# Mutating a minibinder against a pyridoxamine 5'-phosphate oxidase family protein

The target is a pyridoxamine 5'-phosphate oxidase family protein from Actinomycetota, or possibly one domain of it.

Target sequence: MRNGHGRRNATPSRIVDRPEAQEPGAPMSIDLTGPIQNVIDGSLERAGRACAVGYIDQDGYPAVSHRGSTHVISPNQLALWTRQPNDGLAKGIAANPRVTVAFFDPAGDPLMLSMRGTARVDASRNAEVYAGIGAMEQGYDPEQGGVAVIIDVESVRGFGHEGPVVQG

Starting binder: SKMEFVRQFLEFAREVLENEPGDPVLIAIVEIQIEEVLEPPDFSGNPELLRRAEELLEEARRARQ

Here is the predicted structure of the unmutated complex.
């Protein structure tokens, strides 16, 4: 499947092409579709792996929580559903929106991703985000009492079977 | 192989600890990931890699304090 990435005909990842195609200062567009999305979406059900979301909590401490509902919702955005709209992650990102999202699977087709971005609660995206989470995650909140969290991804780094992953 | 992945990951972890000591969120994530690769360890034939993982875990814990 050909990636529709711009005029360079490059994949969203630079794994198959030589890295010099993107010069310093040129747009290193974030494109989470394709290989990254194939790994992240549904990863809890498929591989038993949930993305880790790291943030600064409301008390100023680094916190890490595993979020099985994390999925790609646009070329530069991740989304997740939180059942605690007024606590935990939701409260931390209101004070400090910077997050790191990590995918780590040493067992299957080995992959490590570290993605930086900014996160926000966005209730206007609730229906779309809830529809994109897995049945098990929906089962924990059948009345949709939670809220969507949107993460605008600003950089990606990591590595896997196909070599290094670098965007942004 | 799994051990090649662990080696690449530990090099990433080393680079984080050496070059990004001011990012406590990333350090916390890396600490959790090192703990995951150590349990249950199968470092047969790779005792240097086990030692390196344990050293990096100690360094990550110090860096969070």
């Amino acid at each position: 499947m050909r990636n529709g990435h711009g005029r360079r005909n490059a994949t969203p990842s630079r794994i198959v092409d030589r890295p010099e195609a993107q010069e310093p200062g040129a747009p290193m567009s974030i494109d989470l579709t394709g290989p990254i999305q194939n790994v992240i979406d549904g990863s809890l059900e498929r591989a038993g792996r949930a993305c880790a979301v790291g943030y600064i909590d409301q008390d100023g401490y680094p916190a890490v929580s595993h979020r099985g509902s994390t999925h790609v919702i646009s070329p530069n955005q991740l989304a997740l559903w939180t059942r605690q709209p007024n606590d935990g992650l939701a409260k931390g990102i209101a004070a400090n929106p910077r997050v790191t999202v990590a995918f780590f699977d040493p067992a299957g087709d080995p992959l490590m991703l570290s993605m930086r971005g900014t996160a926000r609660v966005d209730a206007s995206r609730n229906a779309e985000v809830y529809a994109g989470i897995g049945a098990m995650e929906q089962g924990y909140d059948p009345e949709q009492g939670g809220v969507a969290v949107i993460i605008d991804v600003e950089s990606v780094r990591g590595f896997g079977h196909e070599g290094p992953v670098v965007q942004g | 192989s799994k051990m090649e992945f662990v080696r690449q990951f530990l090099e990433f972890a080393r680079e984080v600890l050496e070059n990004e000591p001011g990012d406590p969120v990333l350090i916390a994530i890396v600490e959790i990931q090192i703990e995951e690769v150590l349990e249950p360890p199968d470092f047969s034939g790779n005792p240097e890699l086990l030692r390196r993982a344990e050293e990096l875990l100690e360094e990550a814990r110090r860096a969070r304090q």

All structures and changes in binding described here are predicted by computation, not measured.

## Round 1: I29M+E36M

Both mutations fall in the binder's second helix. Ile29 rests against the target's Val64 and Thr100, while Glu36 forms a salt bridge with the target's Arg49 and lies against its Phe104. Predicted binding after I29M+E36M is far worse than that of the starting design.

Met29 reaches further, adding the target's Ala52 and Ala102. Met36 stays against Phe104 but has no charge to pair with Arg49. The lost salt bridge is a plausible cause, although the flexible methionine at position 29 could also be responsible.

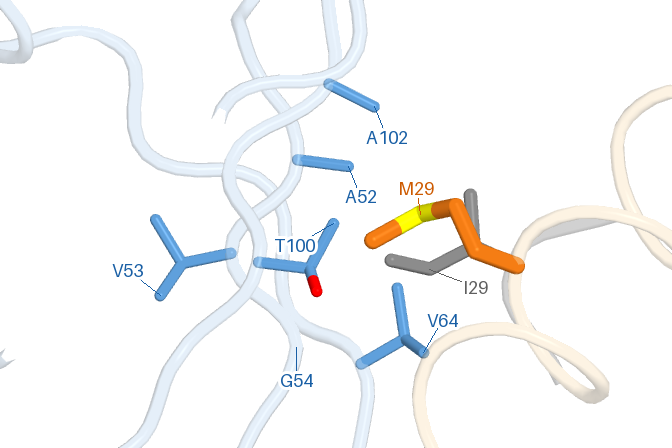
I29M beside the target's Ala52, Val64, Thr100 and Ala102, with the old side chain gray, the new one orange and target residues blue. The close-ups each come from a single predicted structure, whose polar contacts are dashed; the description keeps to bonds found in a majority of the models.

## Round 2: F9W

Phe9, in the binder's first helix, contacts the target's Phe104. With F9W, predicted binding worsens sharply.

The variant cannot be placed reliably on the target, so its contacts are unknown. Tryptophan's fused rings may be too bulky for the space beside Phe104.

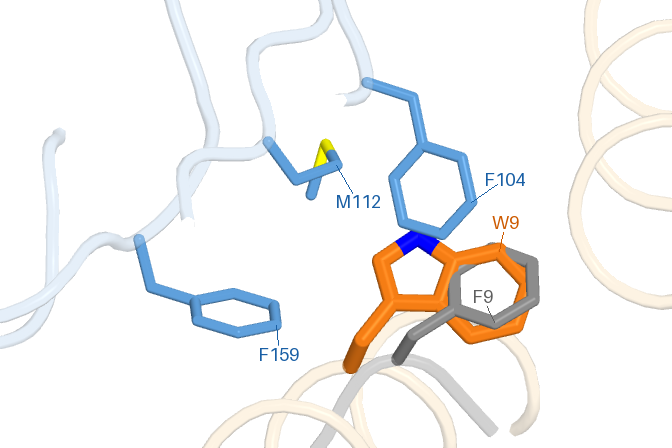
F9W with the target's Phe104, Met112 and Phe159.

## Round 3: F5L+V25A

Phe5, in the binder's first helix, nestles among the target's Phe104, Asp105, Pro106, Pro110, Leu111, Met112 and Phe159. Val25, in the second helix, covers the target's Gly54, Tyr55, Ile56 and Pro62. Introduce F5L+V25A and the prediction is a steep decline in binding.

No dependable binding arrangement emerges. Both mutations shrink a hydrophobic side chain, which probably leaves two separate patches poorly filled.

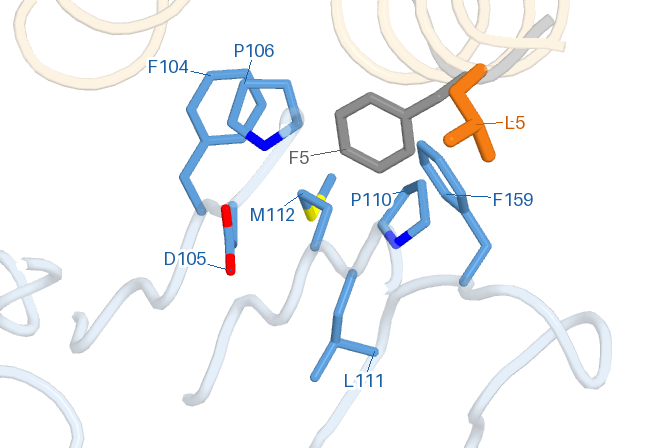
F5L, with the variant laid onto the earlier design's pose, near the target's Phe104, Pro110, Met112 and Phe159.

## Round 4: F5L+E20K

The same replacement of Phe5 now accompanies a mutation at Glu20, a binder loop residue that forms salt bridges with the target's Arg116 and Arg157. Once F5L+E20K is made, the modelled interaction with the target is severely undermined.

Again the binder's position is uncertain. A lysine would be expected to repel the arginines that glutamate attracts, but its effect cannot be separated from that of F5L.

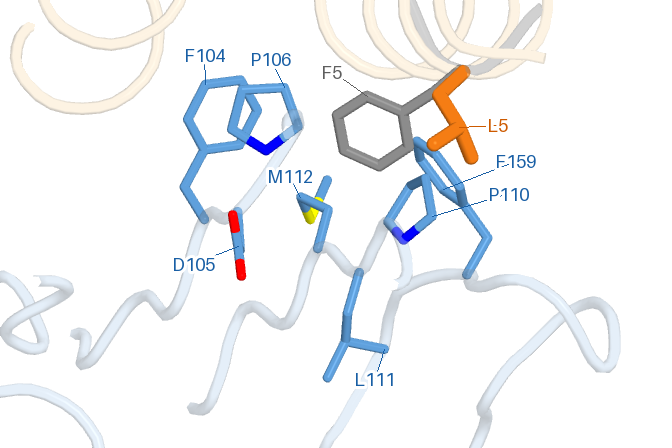
F5L, with the variant laid onto the earlier design's pose, beside the target's Phe104, Leu111, Met112 and Phe159.

## Round 5: F5Y+D23Y

F5Y adds a hydroxyl to the binder ring that sits among the target's Phe104, Met112 and Phe159. D23Y replaces a loop aspartate paired with the target's Arg116. Should F5Y+D23Y be adopted, the target is expected to be held much more weakly.

The prediction offers no trustworthy view of the contacts. Burying a hydroxyl in a largely nonpolar pocket could be costly, as could giving up the salt bridge.

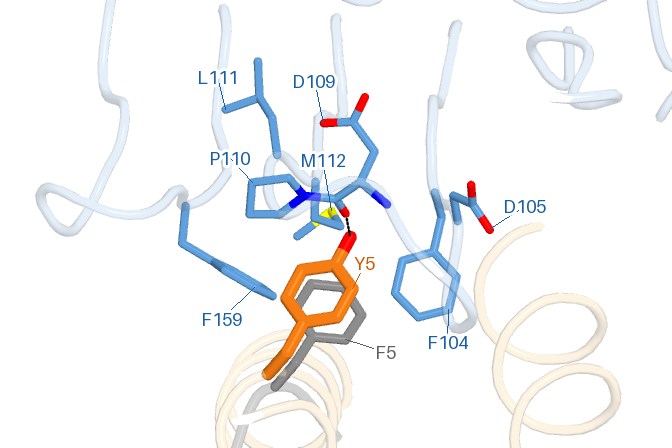
F5Y with the target's Phe104, Asp105, Pro110, Met112 and Phe159.

## Round 6: F5L

This time the binder's Phe5, with its broad contact from the target's Phe104 to Met112 and across to Phe159, is changed alone. Predicted binding after F5L is far worse than that of the best design so far, which is still the starting sequence.

Leu5 reaches only Pro110 and Phe159, and the binder's Gln33 and Glu36 also lose touch with Phe104. The aromatic ring seems both to fill its pocket and to help seat the second helix. F5L could therefore account for rounds 3 and 4, leaving the cost of V25A and E20K unknown.

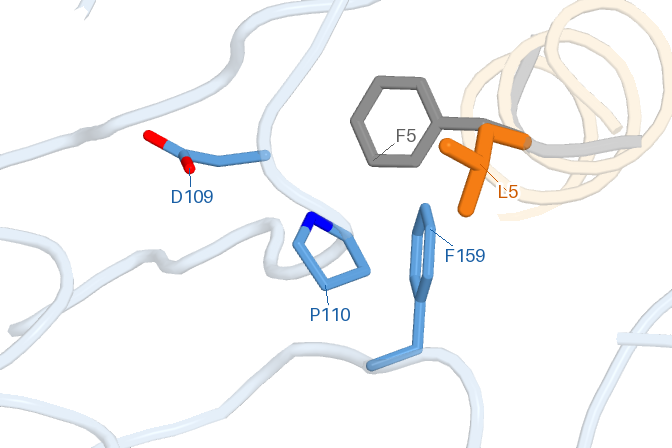
F5L, with the old binder laid onto the new pose, near the target's Asp109, Pro110 and Phe159.

## Round 7: K2R+P24R

Lys2, at the start of the binder's first helix, grazes the target's Pro106. Pro24, at the start of the second, leans on the target's Pro62. With K2R+P24R, predicted binding improves, and both mutations are carried forward.

Arg24 keeps the Pro62 contact and adds a hydrogen bond to the backbone of the target's Gly60, while Arg2 still only grazes Pro106. Arginine can lay its long stem against a surface and donate hydrogen bonds from its tip. That offers a likely explanation, though neither mutation is tested alone.

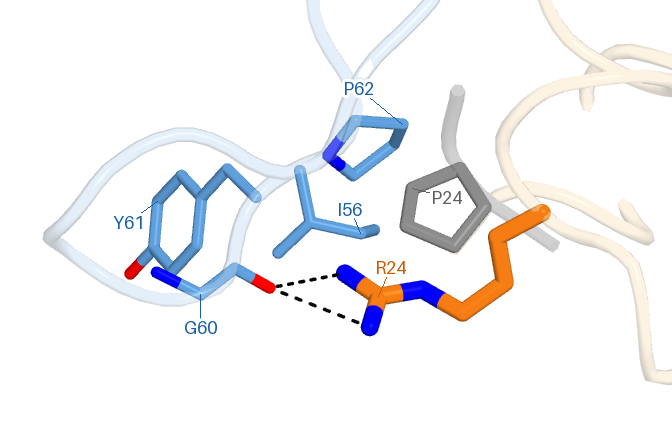
P24R with the target's Ile56, Gly60, Tyr61 and Pro62.

## Round 8: L26V

Leu26, in the binder's second helix, makes only glancing contact with the target's Thr100, Ser114 and Arg157. Introduce L26V and the prediction is essentially no shift in binding, so leucine stays.

Val26 just brushes the target's Arg116. Neither side chain is closely engaged, which is probably why shortening it matters little.

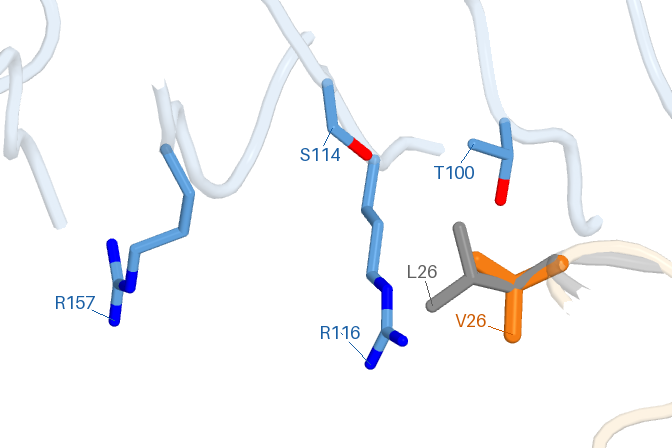
L26V with the target's Thr100, Ser114, Arg116 and Arg157.

## Round 9: F9L+I32S

The binder's Phe9 contacts the target's Phe104, and Ile32, in the second helix, contacts the target's Val64. Once F9L+I32S is made, the modelled interaction is undermined, and the pair is dropped.

Leu9 keeps Phe104 and also reaches the target's Phe159. Ser32 makes no lasting contact, and the binder's Ile29 slips off Val64 too. Uncovering this hydrophobic residue is a likely cause, though the missing ring at position 9 may contribute.

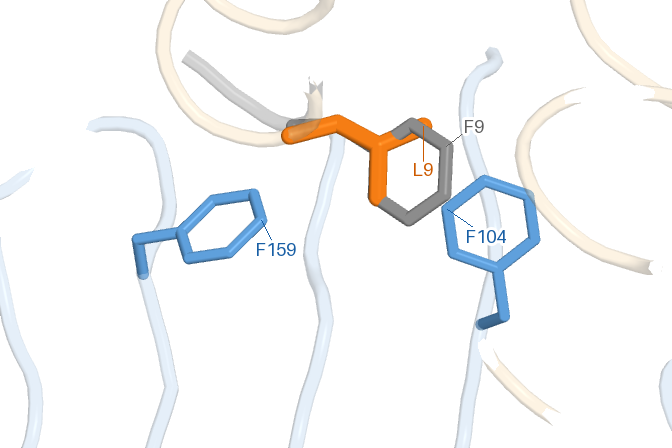
F9L with the target's Phe104 and Phe159.

## Round 10: F12L+E36R

Phe12, in the binder's first helix, lies against the target's Met112 and Arg157. Glu36 is the binder's partner for the target's Arg49. Should F12L+E36R be adopted, the target is predicted to be held far more weakly.

No reliable complex is obtained. Arg36 would put like charges together, and Leu12 would offer less surface than a ring. Both variants that replace Glu36 fare badly, which suggests the acid matters, but each carries a second mutation.

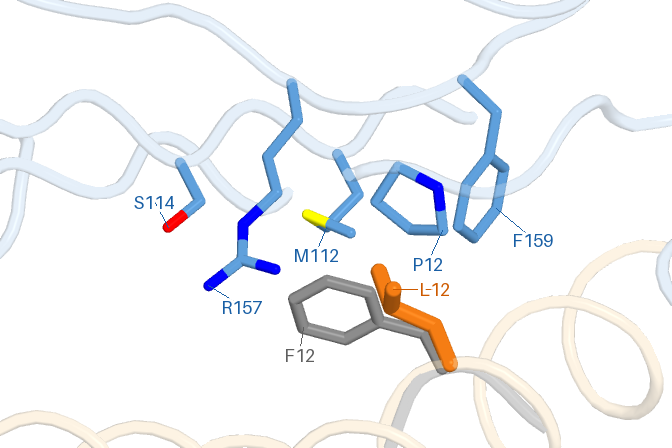
F12L, with the variant laid onto the earlier design's pose, near the target's Met112, Ser114, Arg157 and Phe159.

## Round 11: P41V

Pro41 sits in the loop after the binder's second helix and has no persistent contact with the target. Predicted binding after P41V is better than that of the best design so far, and the mutation is kept.

Val41 itself only skims the target's Pro106. The larger change is at the binder's Arg2, which now hydrogen bonds to the backbone of Pro106 and Ala107 and rests against Ala107. Removing a rigid proline may let the binder settle closer to this target loop, so the benefit appears largely indirect.

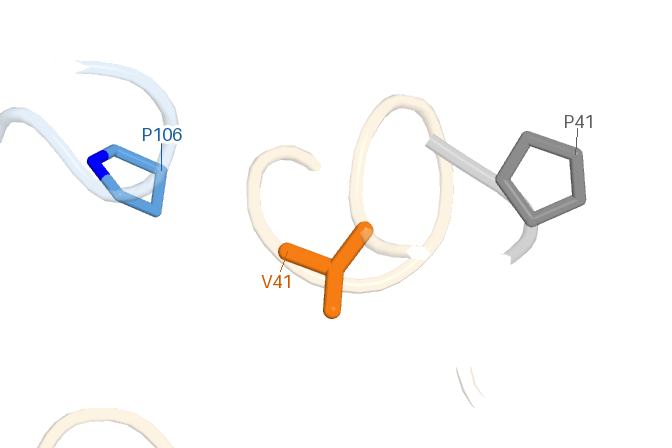
P41V, with the old binder laid onto the new pose, beside the target's Pro106.

## Round 12: F9Y

F9Y adds a hydroxyl to the binder's Phe9, the ring next to the target's Phe104. Predicted binding holds about level, and the mutation is not retained.

Tyr9 touches the target's Met112 and Phe159 as well as Phe104, but the wider contact brings no clear gain. The site seems to accept a single ring, with or without a hydroxyl, more readily than tryptophan.

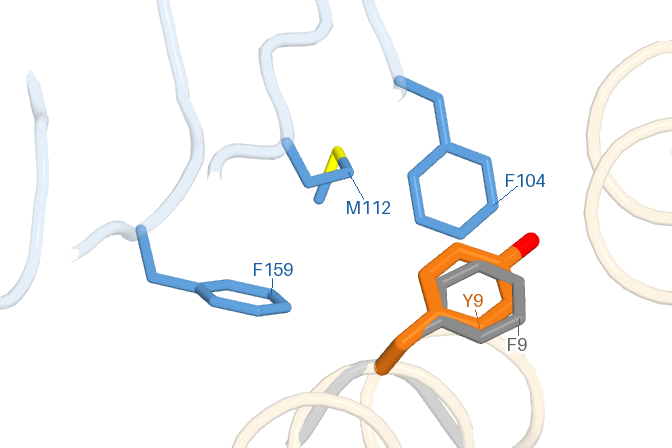
F9Y with the target's Phe104, Met112 and Phe159.

## Round 13: F9Y+F43P

The replacement of the binder's Phe9, beside the target's Phe104, is now paired with a mutation at Phe43, a loop residue without regular target contact. Introduce F9Y+F43P and the prediction is no real shift in binding, so neither is kept.

Tyr9 makes the same contacts as in round 12, and Pro43 stays clear of the target. The binder's Phe12 and Arg64 pick up the target's Phe159 and Pro62, respectively, while its Arg2 loses Ala107 and its Val37 loses Pro106. These changes may roughly cancel.

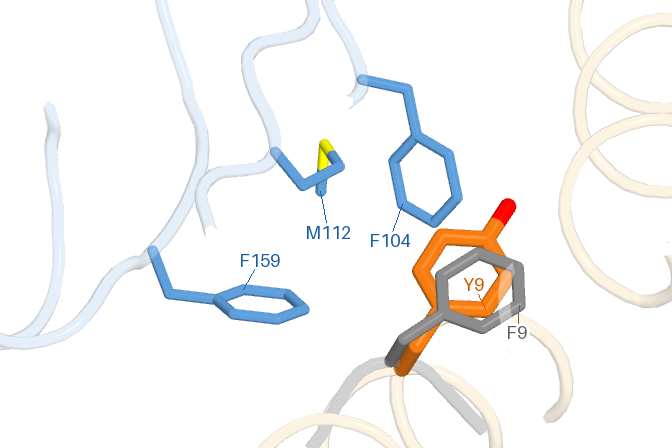
F9Y alongside the target's Phe104, Met112 and Phe159.

## Round 14: F9Y+P40A

Here the mutation of the binder's Phe9, next to the target's Phe104, is joined by one at Pro40, which ends the second helix and presses against the target's Ala107. Once F9Y+P40A is made, the modelled interaction is strengthened, and both are carried forward.

Tyr9 contacts Phe104 and Met112, Ala40 only lightly meets Pro106 and Ala107, and the binder's Arg2 now lies against Pro106. Since F9Y alone changes little, the gain probably comes from P40A or from the combination. As in round 11, replacing a proline may help Arg2 approach the target loop.

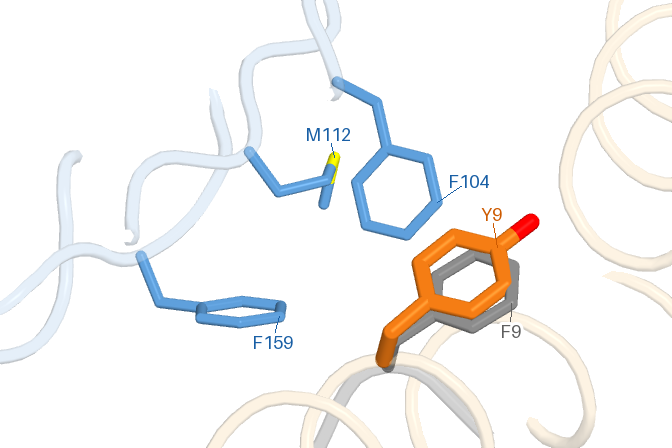
F9Y near the target's Phe104, Met112 and Phe159.

## Round 15: L26E+Q33E

In the binder's second helix, Leu26 sits loosely by the target's Thr100, Ser114 and Arg157, and Gln33 lies against the target's Phe104. Should L26E+Q33E be adopted, the target is expected to be held about equally tightly, so the design is left as it is.

Glu26 hydrogen bonds to Thr100 and forms salt bridges with the target's Arg116 and Arg157, while Glu33 keeps the Phe104 contact. These contacts do not explain the lack of gain. Stripping water from the new charges may cost as much as their pairing returns.

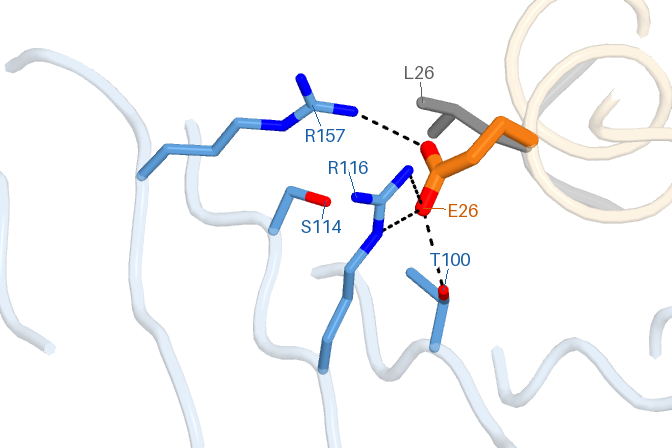
L26E with the target's Thr100, Ser114, Arg116 and Arg157.

## Round 16: Q8S+F12Y

In the binder's first helix, Gln8 touches the target's Phe159, and Phe12 touches its Met112 and Arg157. Predicted binding after Q8S+F12Y is on par with that of the best design so far, and the pair is not adopted.

Ser8 still meets Phe159. Tyr12 keeps Met112 but trades Arg157 for Phe159, and the binder's Glu20 loses its salt bridge to Arg157. Retaining a ring against Met112 may be what makes this rearrangement tolerable.

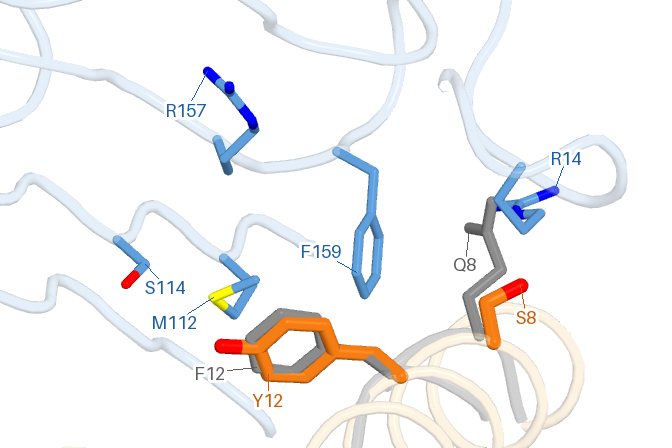
F12Y and Q8S with the target's Met112, Ser114, Arg157 and Phe159.

## The final design

The best design overall comes from round 14 and carries K2R+F9Y+P24R+P40A+P41V. It is predicted to bind far better than the starting design, with a confidently modelled interface.

Final binder: SRMEFVRQYLEFAREVLENEPGDRVLIAIVEIQIEEVLEAVDFSGNPELLRRAEELLEEARRARQ

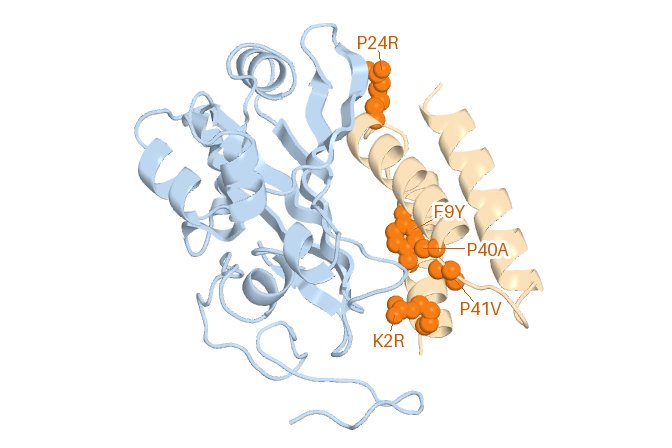
The final complex, with the target pale blue, the binder pale orange and side chains that differ from the start shown as orange spheres.

## What this target wants from a binder

The predictions favor a hydrophobic core built around the target's Phe104, Met112 and Phe159. The clearest requirement is phenylalanine at binder position 5. Position 9 accepts phenylalanine or tyrosine, as position 12 appears to. On the second helix, the favored designs keep Val25, Ile29 and Ile32 over the target surface running from Gly54 to Val64, although none of these is tested alone.

Around this core, the predictions favor polar side chains with specific partners. In the final model, the binder's Glu20 pairs with the target's Arg157, and Glu36 pairs with Arg49 and hydrogen bonds to His66. The binder's Arg24 reaches the target backbone at Gly60, and Arg2 reaches it at Pro106, Ala107 and Gly108, apparently helped by alanine and valine in place of the prolines at binder positions 40 and 41.

The predictions argue against leucine at position 5 and tryptophan at position 9. Less directly, they discourage shrinking the second helix's hydrophobic side chains or replacing the acids that face target arginines. Position 26 is tolerant, and adding salt bridges there brings no evident gain in predicted binding.